# Nanobody recognition of an LSM domain-containing protein

The target is an LSM domain-containing protein, shown here as a single chain that may be only one domain of the whole. Its binding site lies along β-strands, bordered by loops and short helical segments. The binder is a nanobody of 126 residues, numbered sequentially along the chain rather than by an antibody scheme.

Target sequence: MKRSELEKYLGKVVTIKLFDNDVITGELHKTGEERFRNDQNLYIPQKCYFLINPQSCLFKSSHVKKLTEGR

Starting nanobody: EVQLLESGGGLVQAGDSLRLSCAASGRTSSIKQMGWFRQAPGKEREFVAAIASRNGRTYYADSVKGRFTISRDNAKNTVYLQMNSLKPEDTAIYYCAASRFYIVDPGLPSGPYDYWGQGTQVTVSS

Nothing here is measured: the structures are predictions, and every verdict on binding is inferred from them.

In the starting design, the nanobody's CDR3 loop makes most of the contacts. Its Tyr102 and Val104 form backbone hydrogen bonds with the target strand running from Ser56 to Leu58, while Phe101 lies against a largely nonpolar patch alongside. Arg100 in CDR3 and Arg54 and Arg57 in CDR2 pair with target aspartates.

Each round makes one nanobody mutation in the reference, the best design so far, and compares the two.

## Round 1: Arg100→Thr

Arg100→Thr is predicted to diminish binding sharply. The arginine forms a salt bridge with Asp39 in a target loop, whereas the threonine variant has no reliable pose. Threonine is short and uncharged, so loss of that ion pair is the likely cause.

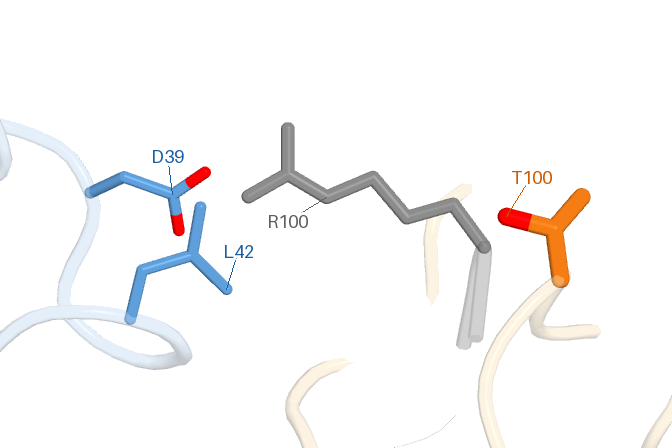
Arg100→Thr near target Asp39 and Leu42, with the old side chain in gray, the new one in orange and target residues in blue. In every panel, a dashed line is a polar contact in that particular model; only those that persist from model to model count as bonds in the text.

## Round 2: Pro112→Ile

Pro112→Ile, later in CDR3, is inferior by the score. Isoleucine rests against target Asn41 and Leu58 just as proline does, but the neighboring nanobody Tyr113 loses its backbone hydrogen bond to Asn41. Proline's ring restricts the backbone and may hold this stretch in a shape that greasy bulk alone cannot maintain.

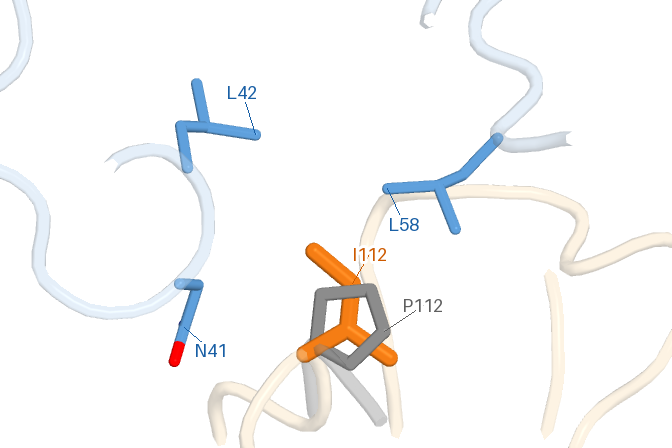
Pro112→Ile beside target Asn41, Leu42 and Leu58.

## Round 3: Phe101→Tyr

Phe101→Tyr is predicted to be very harmful. The phenylalanine ring nestles among target Leu42, Phe50, Ile52, Ser56, Cys57 and Leu58; with tyrosine, the complex cannot be placed with confidence. The only addition is a hydroxyl, which probably lacks room or a hydrogen-bonding partner in these mostly nonpolar surroundings.

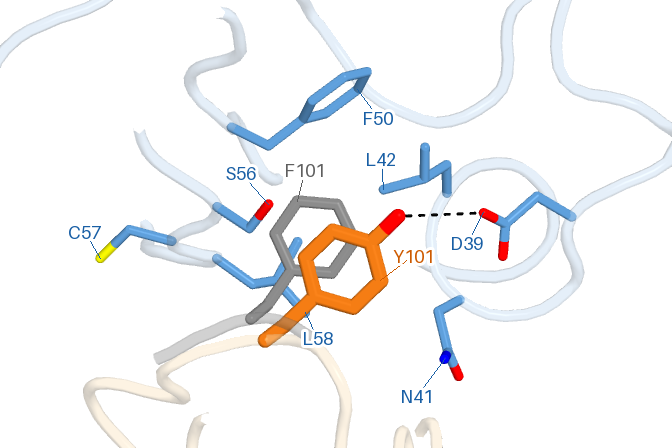
Phe101→Tyr among target residues including Leu42, Phe50, Cys57 and Leu58.

## Round 4: Gly111→Asn

Gly111→Asn is predicted to boost binding and becomes the reference. Glycine only grazes target Asn41, and asparagine only grazes Leu58, but elsewhere in CDR3, Ile103 now leans on Leu58. The benefit may be indirect, with a less flexible residue settling the loop against the target strand.

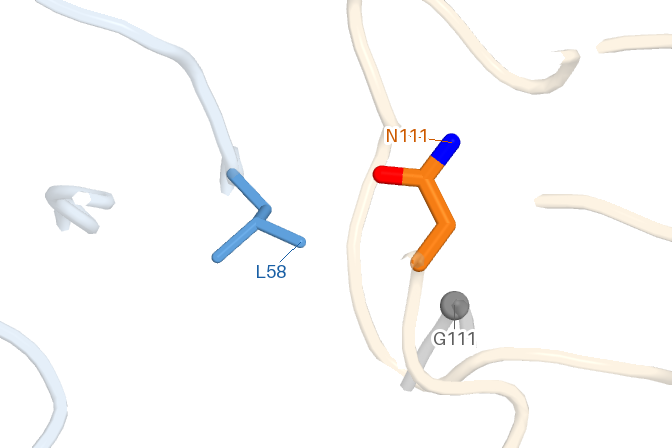
Gly111→Asn near target Leu58.

## Round 5: Val104→Phe

By the score, Val104→Phe is far inferior. Valine fits against target Leu18, Phe59 and His63 while its backbone hydrogen-bonds with Leu58. The phenylalanine variant yields no dependable pose. With the backbone tied to the strand, a large ring plausibly has nowhere to go without prying the loop away.

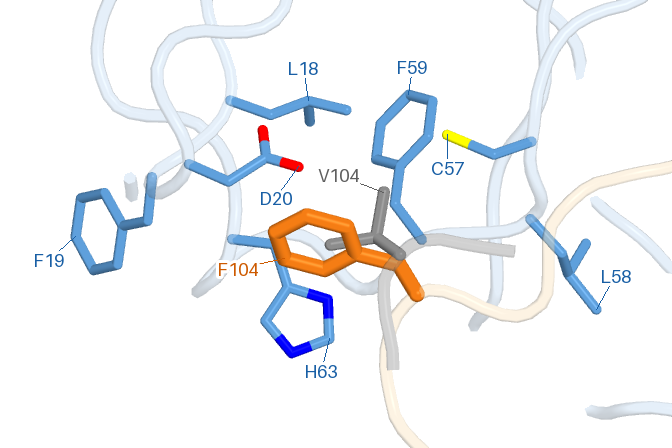
Val104→Phe with target residues including Leu18, Leu58, Phe59 and His63.

## Round 6: Tyr102→His

Tyr102→His is predicted to be helpful and is carried forward. Histidine keeps the backbone hydrogen bonds to target Ser56 and Leu58 and the contact with Cys57, but gives up tyrosine's contact with Ile24.

The surroundings shift too. Nanobody Lys32 now meets Ser56, and Arg54 meets Gln55 while losing its hydrogen bond to the Val23 backbone; Phe101 leaves Ile52. The smaller ring may let the nanobody seat differently, though these mixed changes offer no single explanation.

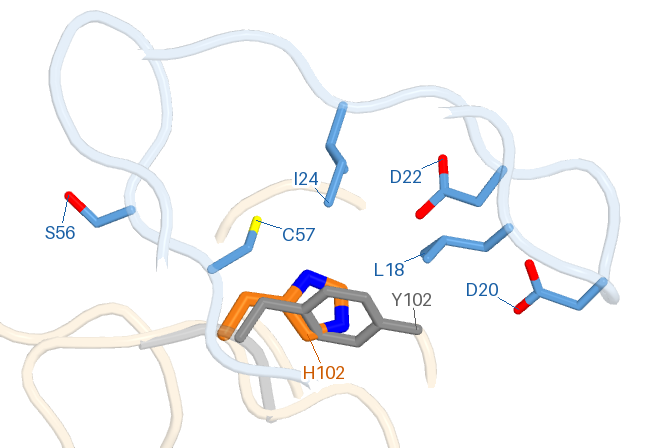
Tyr102→His near target Asp22, Ile24, Ser56 and Cys57.

## Round 7: Phe101→Gln

Phe101→Gln is predicted to diminish binding severely. Phenylalanine still covers target Leu42, Phe50 and the Ser56–Leu58 strand in the reference, whereas glutamine leaves the pose uncertain. A flexible, polar amide is presumably a poor substitute for a flat hydrophobic ring here.

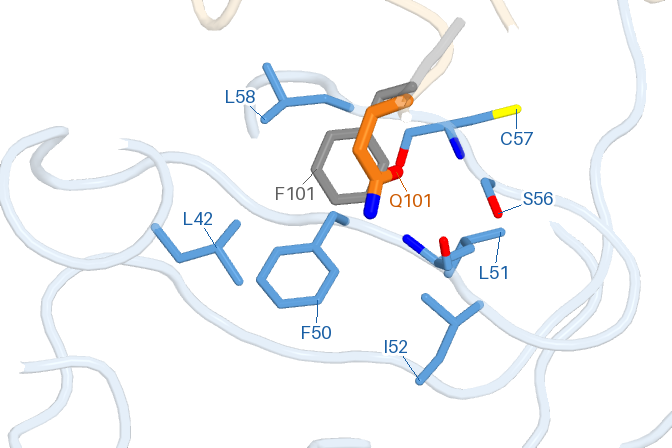
Phe101→Gln, laid onto the earlier design's pose, among target Leu42, Phe50, Cys57 and Leu58.

## Round 8: Tyr113→Ala

Tyr113→Ala proves far inferior by the score. The tyrosine merely brushes target Asn41 in the reference, yet without it no trustworthy pose emerges. Target contacts do not explain this result. The ring may support CDR3 from within the nanobody.

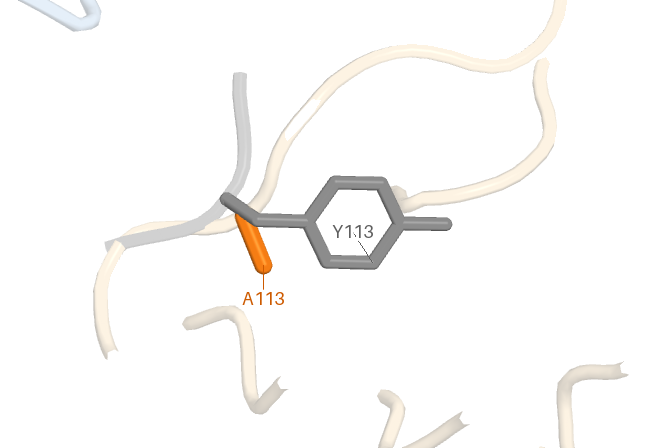
Tyr113→Ala, laid onto the earlier design's pose, with no target residue close enough to be drawn.

## Round 9: Arg54→Met

In CDR2, Arg54→Met is predicted to be harmful. Arginine forms a salt bridge with target Asp22 and lies against Gln55; methionine, long but neutral, makes no lasting contact. Nanobody Arg57 picks up a salt bridge to Asp22, which may explain why the setback is not larger.

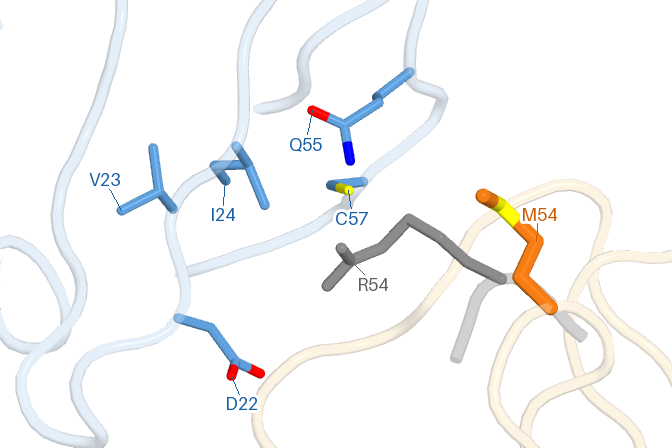
Arg54→Met near target Asp22, Ile24 and Gln55.

## Round 10: Pro112→Ala

Pro112→Ala is predicted to diminish binding greatly. Proline now sits against target Asn41, Pro45 and Leu58, and the alanine variant has no convincing pose. Isoleucine, tested in an earlier reference, cost less. Together the results suggest that both bulk and rigidity matter: isoleucine supplies the bulk, while alanine gives up both.

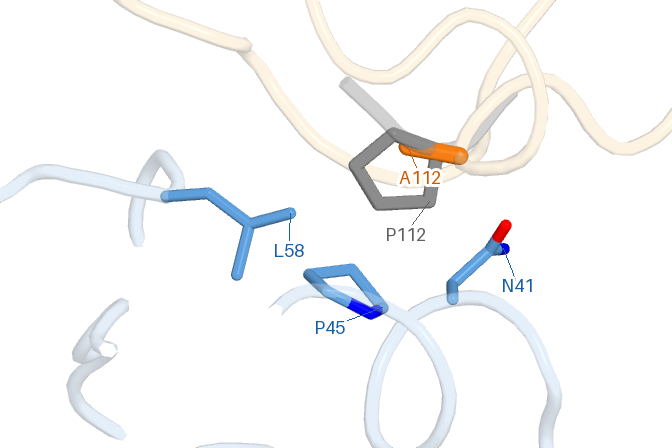
Pro112→Ala beside target Asn41, Pro45 and Leu58.

## Round 11: Phe101→Leu

The score rates Phe101→Leu far inferior. Leucine retains contact with target Leu42, Ser56 and Leu58 but no longer reaches Phe50 or Cys57, and nanobody Lys32 slips off Ser56. Hydrophobicity alone seems insufficient, since this site appears to need the reach and flat shape of the ring.

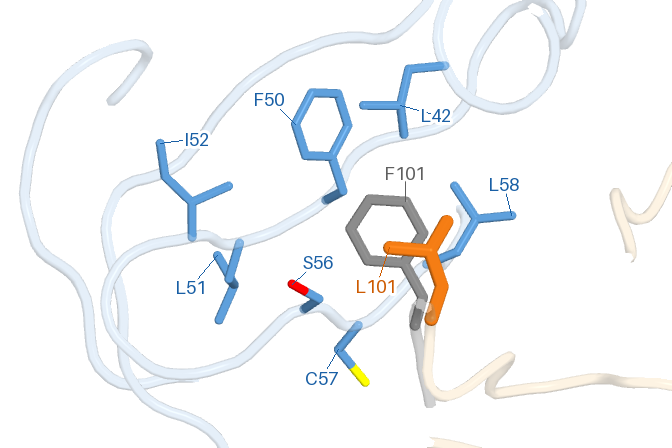
Phe101→Leu among target Leu42, Phe50, Ser56, Cys57 and Leu58.

## Round 12: Lys32→Tyr

Lys32→Tyr, in CDR1, is predicted to be harmful. Both side chains lie against target Ser56, so the contacts do not account for the difference. Lysine's flexibility or charge may suit this position better than a rigid ring does.

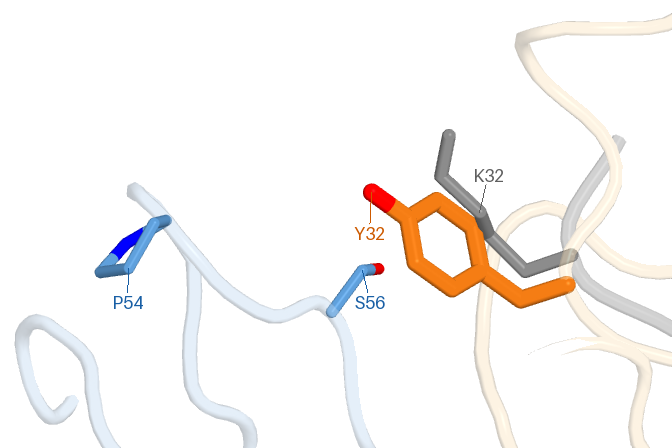
Lys32→Tyr near target Pro54 and Ser56.

## Round 13: Arg100→Leu

A large drop in binding is predicted for Arg100→Leu. The salt bridge to target Asp39 gives way to a glancing touch on Ser56. Nanobody Lys32 also loses Ser56, and Arg54 loses Gln55. Since polar threonine and nonpolar leucine both fare badly, the long, positively charged side chain is probably what counts.

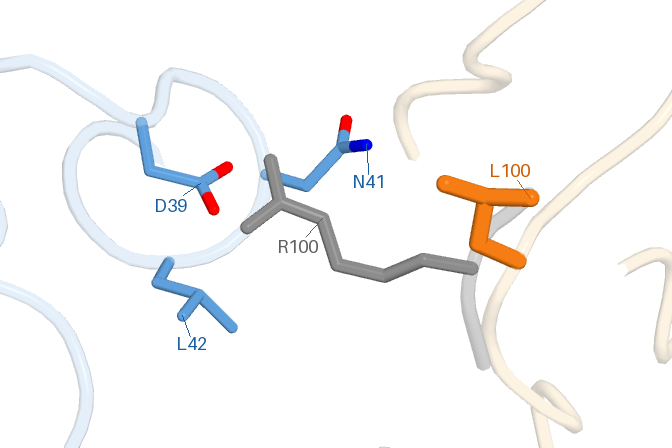
Arg100→Leu near target Asp39, Asn41 and Leu42.

## Round 14: Arg54→Lys

Arg54→Lys is inferior by the score. Lysine keeps the charge but only skims target Asp22, Val23, Ile24 and Gln55, without arginine's salt bridge or firm contact with Gln55. Taken with the methionine result, this suggests that the position relies on the reach and broad hydrogen-bonding face of the guanidinium group.

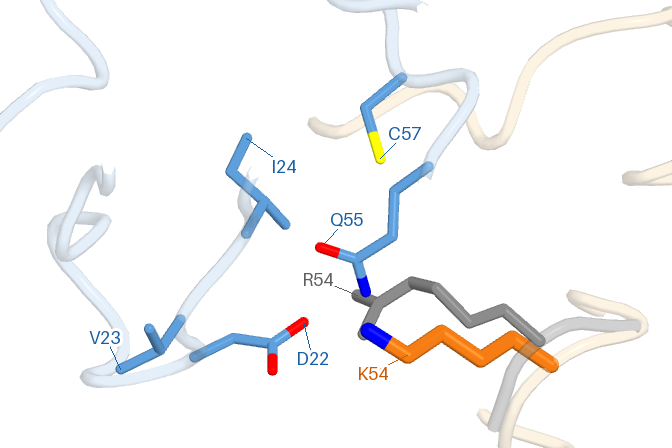
Arg54→Lys near target Asp22, Val23, Ile24 and Gln55.

## Round 15: Phe101→Val

Phe101→Val is predicted to be strongly harmful. Where phenylalanine spans target Leu42, Phe50 and the adjoining strand, valine gives no credible pose. It is shorter even than leucine and probably leaves much of the patch uncovered. Larger, smaller and more polar replacements all fall well short here.

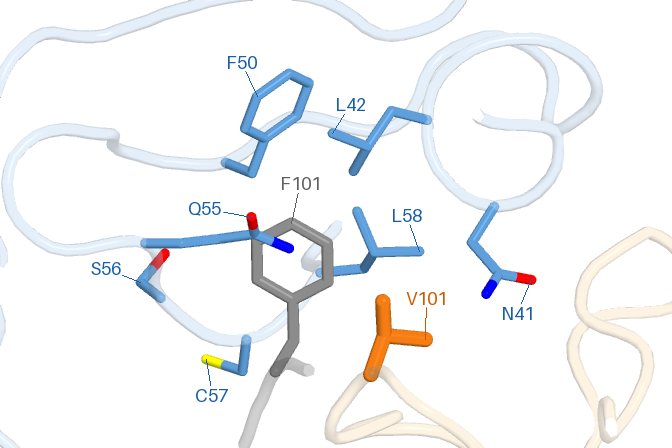
Phe101→Val among target Leu42, Phe50, Cys57 and Leu58.

## Round 16: Ser110→Gly

Ser110→Gly is superior by the score and becomes the reference. Serine lightly touches target Pro45 and Lys60, and glycine just grazes Pro45. Meanwhile, nanobody Asp105 comes to rest against target His63. Glycine's backbone freedom may let CDR3 adjust, so this gain also looks indirect.

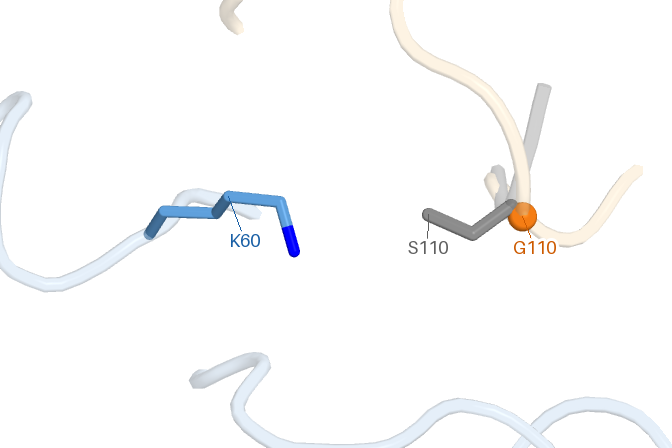
Ser110→Gly near target Lys60.

## Round 17: Asp105→Pro

Asp105→Pro is predicted to diminish binding substantially. Proline keeps aspartate's contact with target His63 and adds Lys60, while nanobody Phe101 regains Ile52. However, the nanobody's Val104 loses Phe59, Pro112 loses Pro45 and Lys32 loses Ser56, and its Asp114 comes close to the like-charged target Asp39. A rigid proline directly after the strand-pairing segment may distort the loop, outweighing the added contacts.

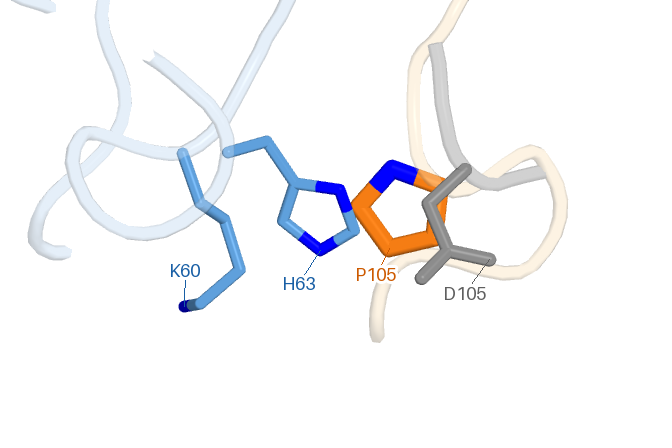
Asp105→Pro beside target Lys60 and His63.

## The resulting design

The best design carries Tyr102→His, Ser110→Gly and Gly111→Asn, all in CDR3. It is far superior to the start by the score, and its interface is predicted with confidence.

Final nanobody: EVQLLESGGGLVQAGDSLRLSCAASGRTSSIKQMGWFRQAPGKEREFVAAIASRNGRTYYADSVKGRFTISRDNAKNTVYLQMNSLKPEDTAIYYCAASRFHIVDPGLPGNPYDYWGQGTQVTVSS

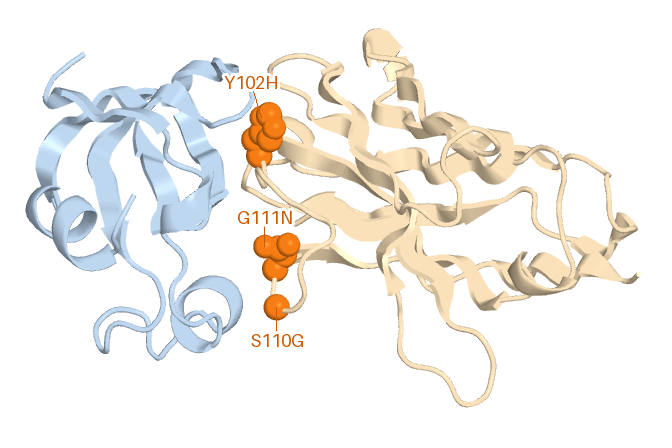
The final complex, with the target in pale blue, the nanobody in pale orange and the side chains that differ from the start as orange spheres.

## What this target wants from a binder

The predictions favor a CDR3 that pairs its backbone with target Ser56 and Leu58 through nanobody positions 102 and 104. Position 101 calls for phenylalanine, a plain aromatic ring covering target Leu42, Phe50 and the strand. Histidine is preferred to tyrosine at 102, and compact valine to phenylalanine at 104, where it meets target Leu18, Phe59 and His63.

Around this core, the models favor arginines facing target aspartates: Arg100 with Asp39 and Arg54 with Asp22, where even lysine falls short. The final model also pairs nanobody Arg57 with Asp20 and has nanobody Asn55 and Asp114 hydrogen-bonding to Asp22 and Asn41 respectively, though none of these three is tested by mutation.

Loop shape appears to matter as well. The predictions favor keeping Pro112 and Tyr113, with glycine at 110 and asparagine at 111, two positions that scarcely touch the target. They argue against replacing Phe101, removing the paired charges, placing a large ring at 32 or 104, or introducing proline at 105.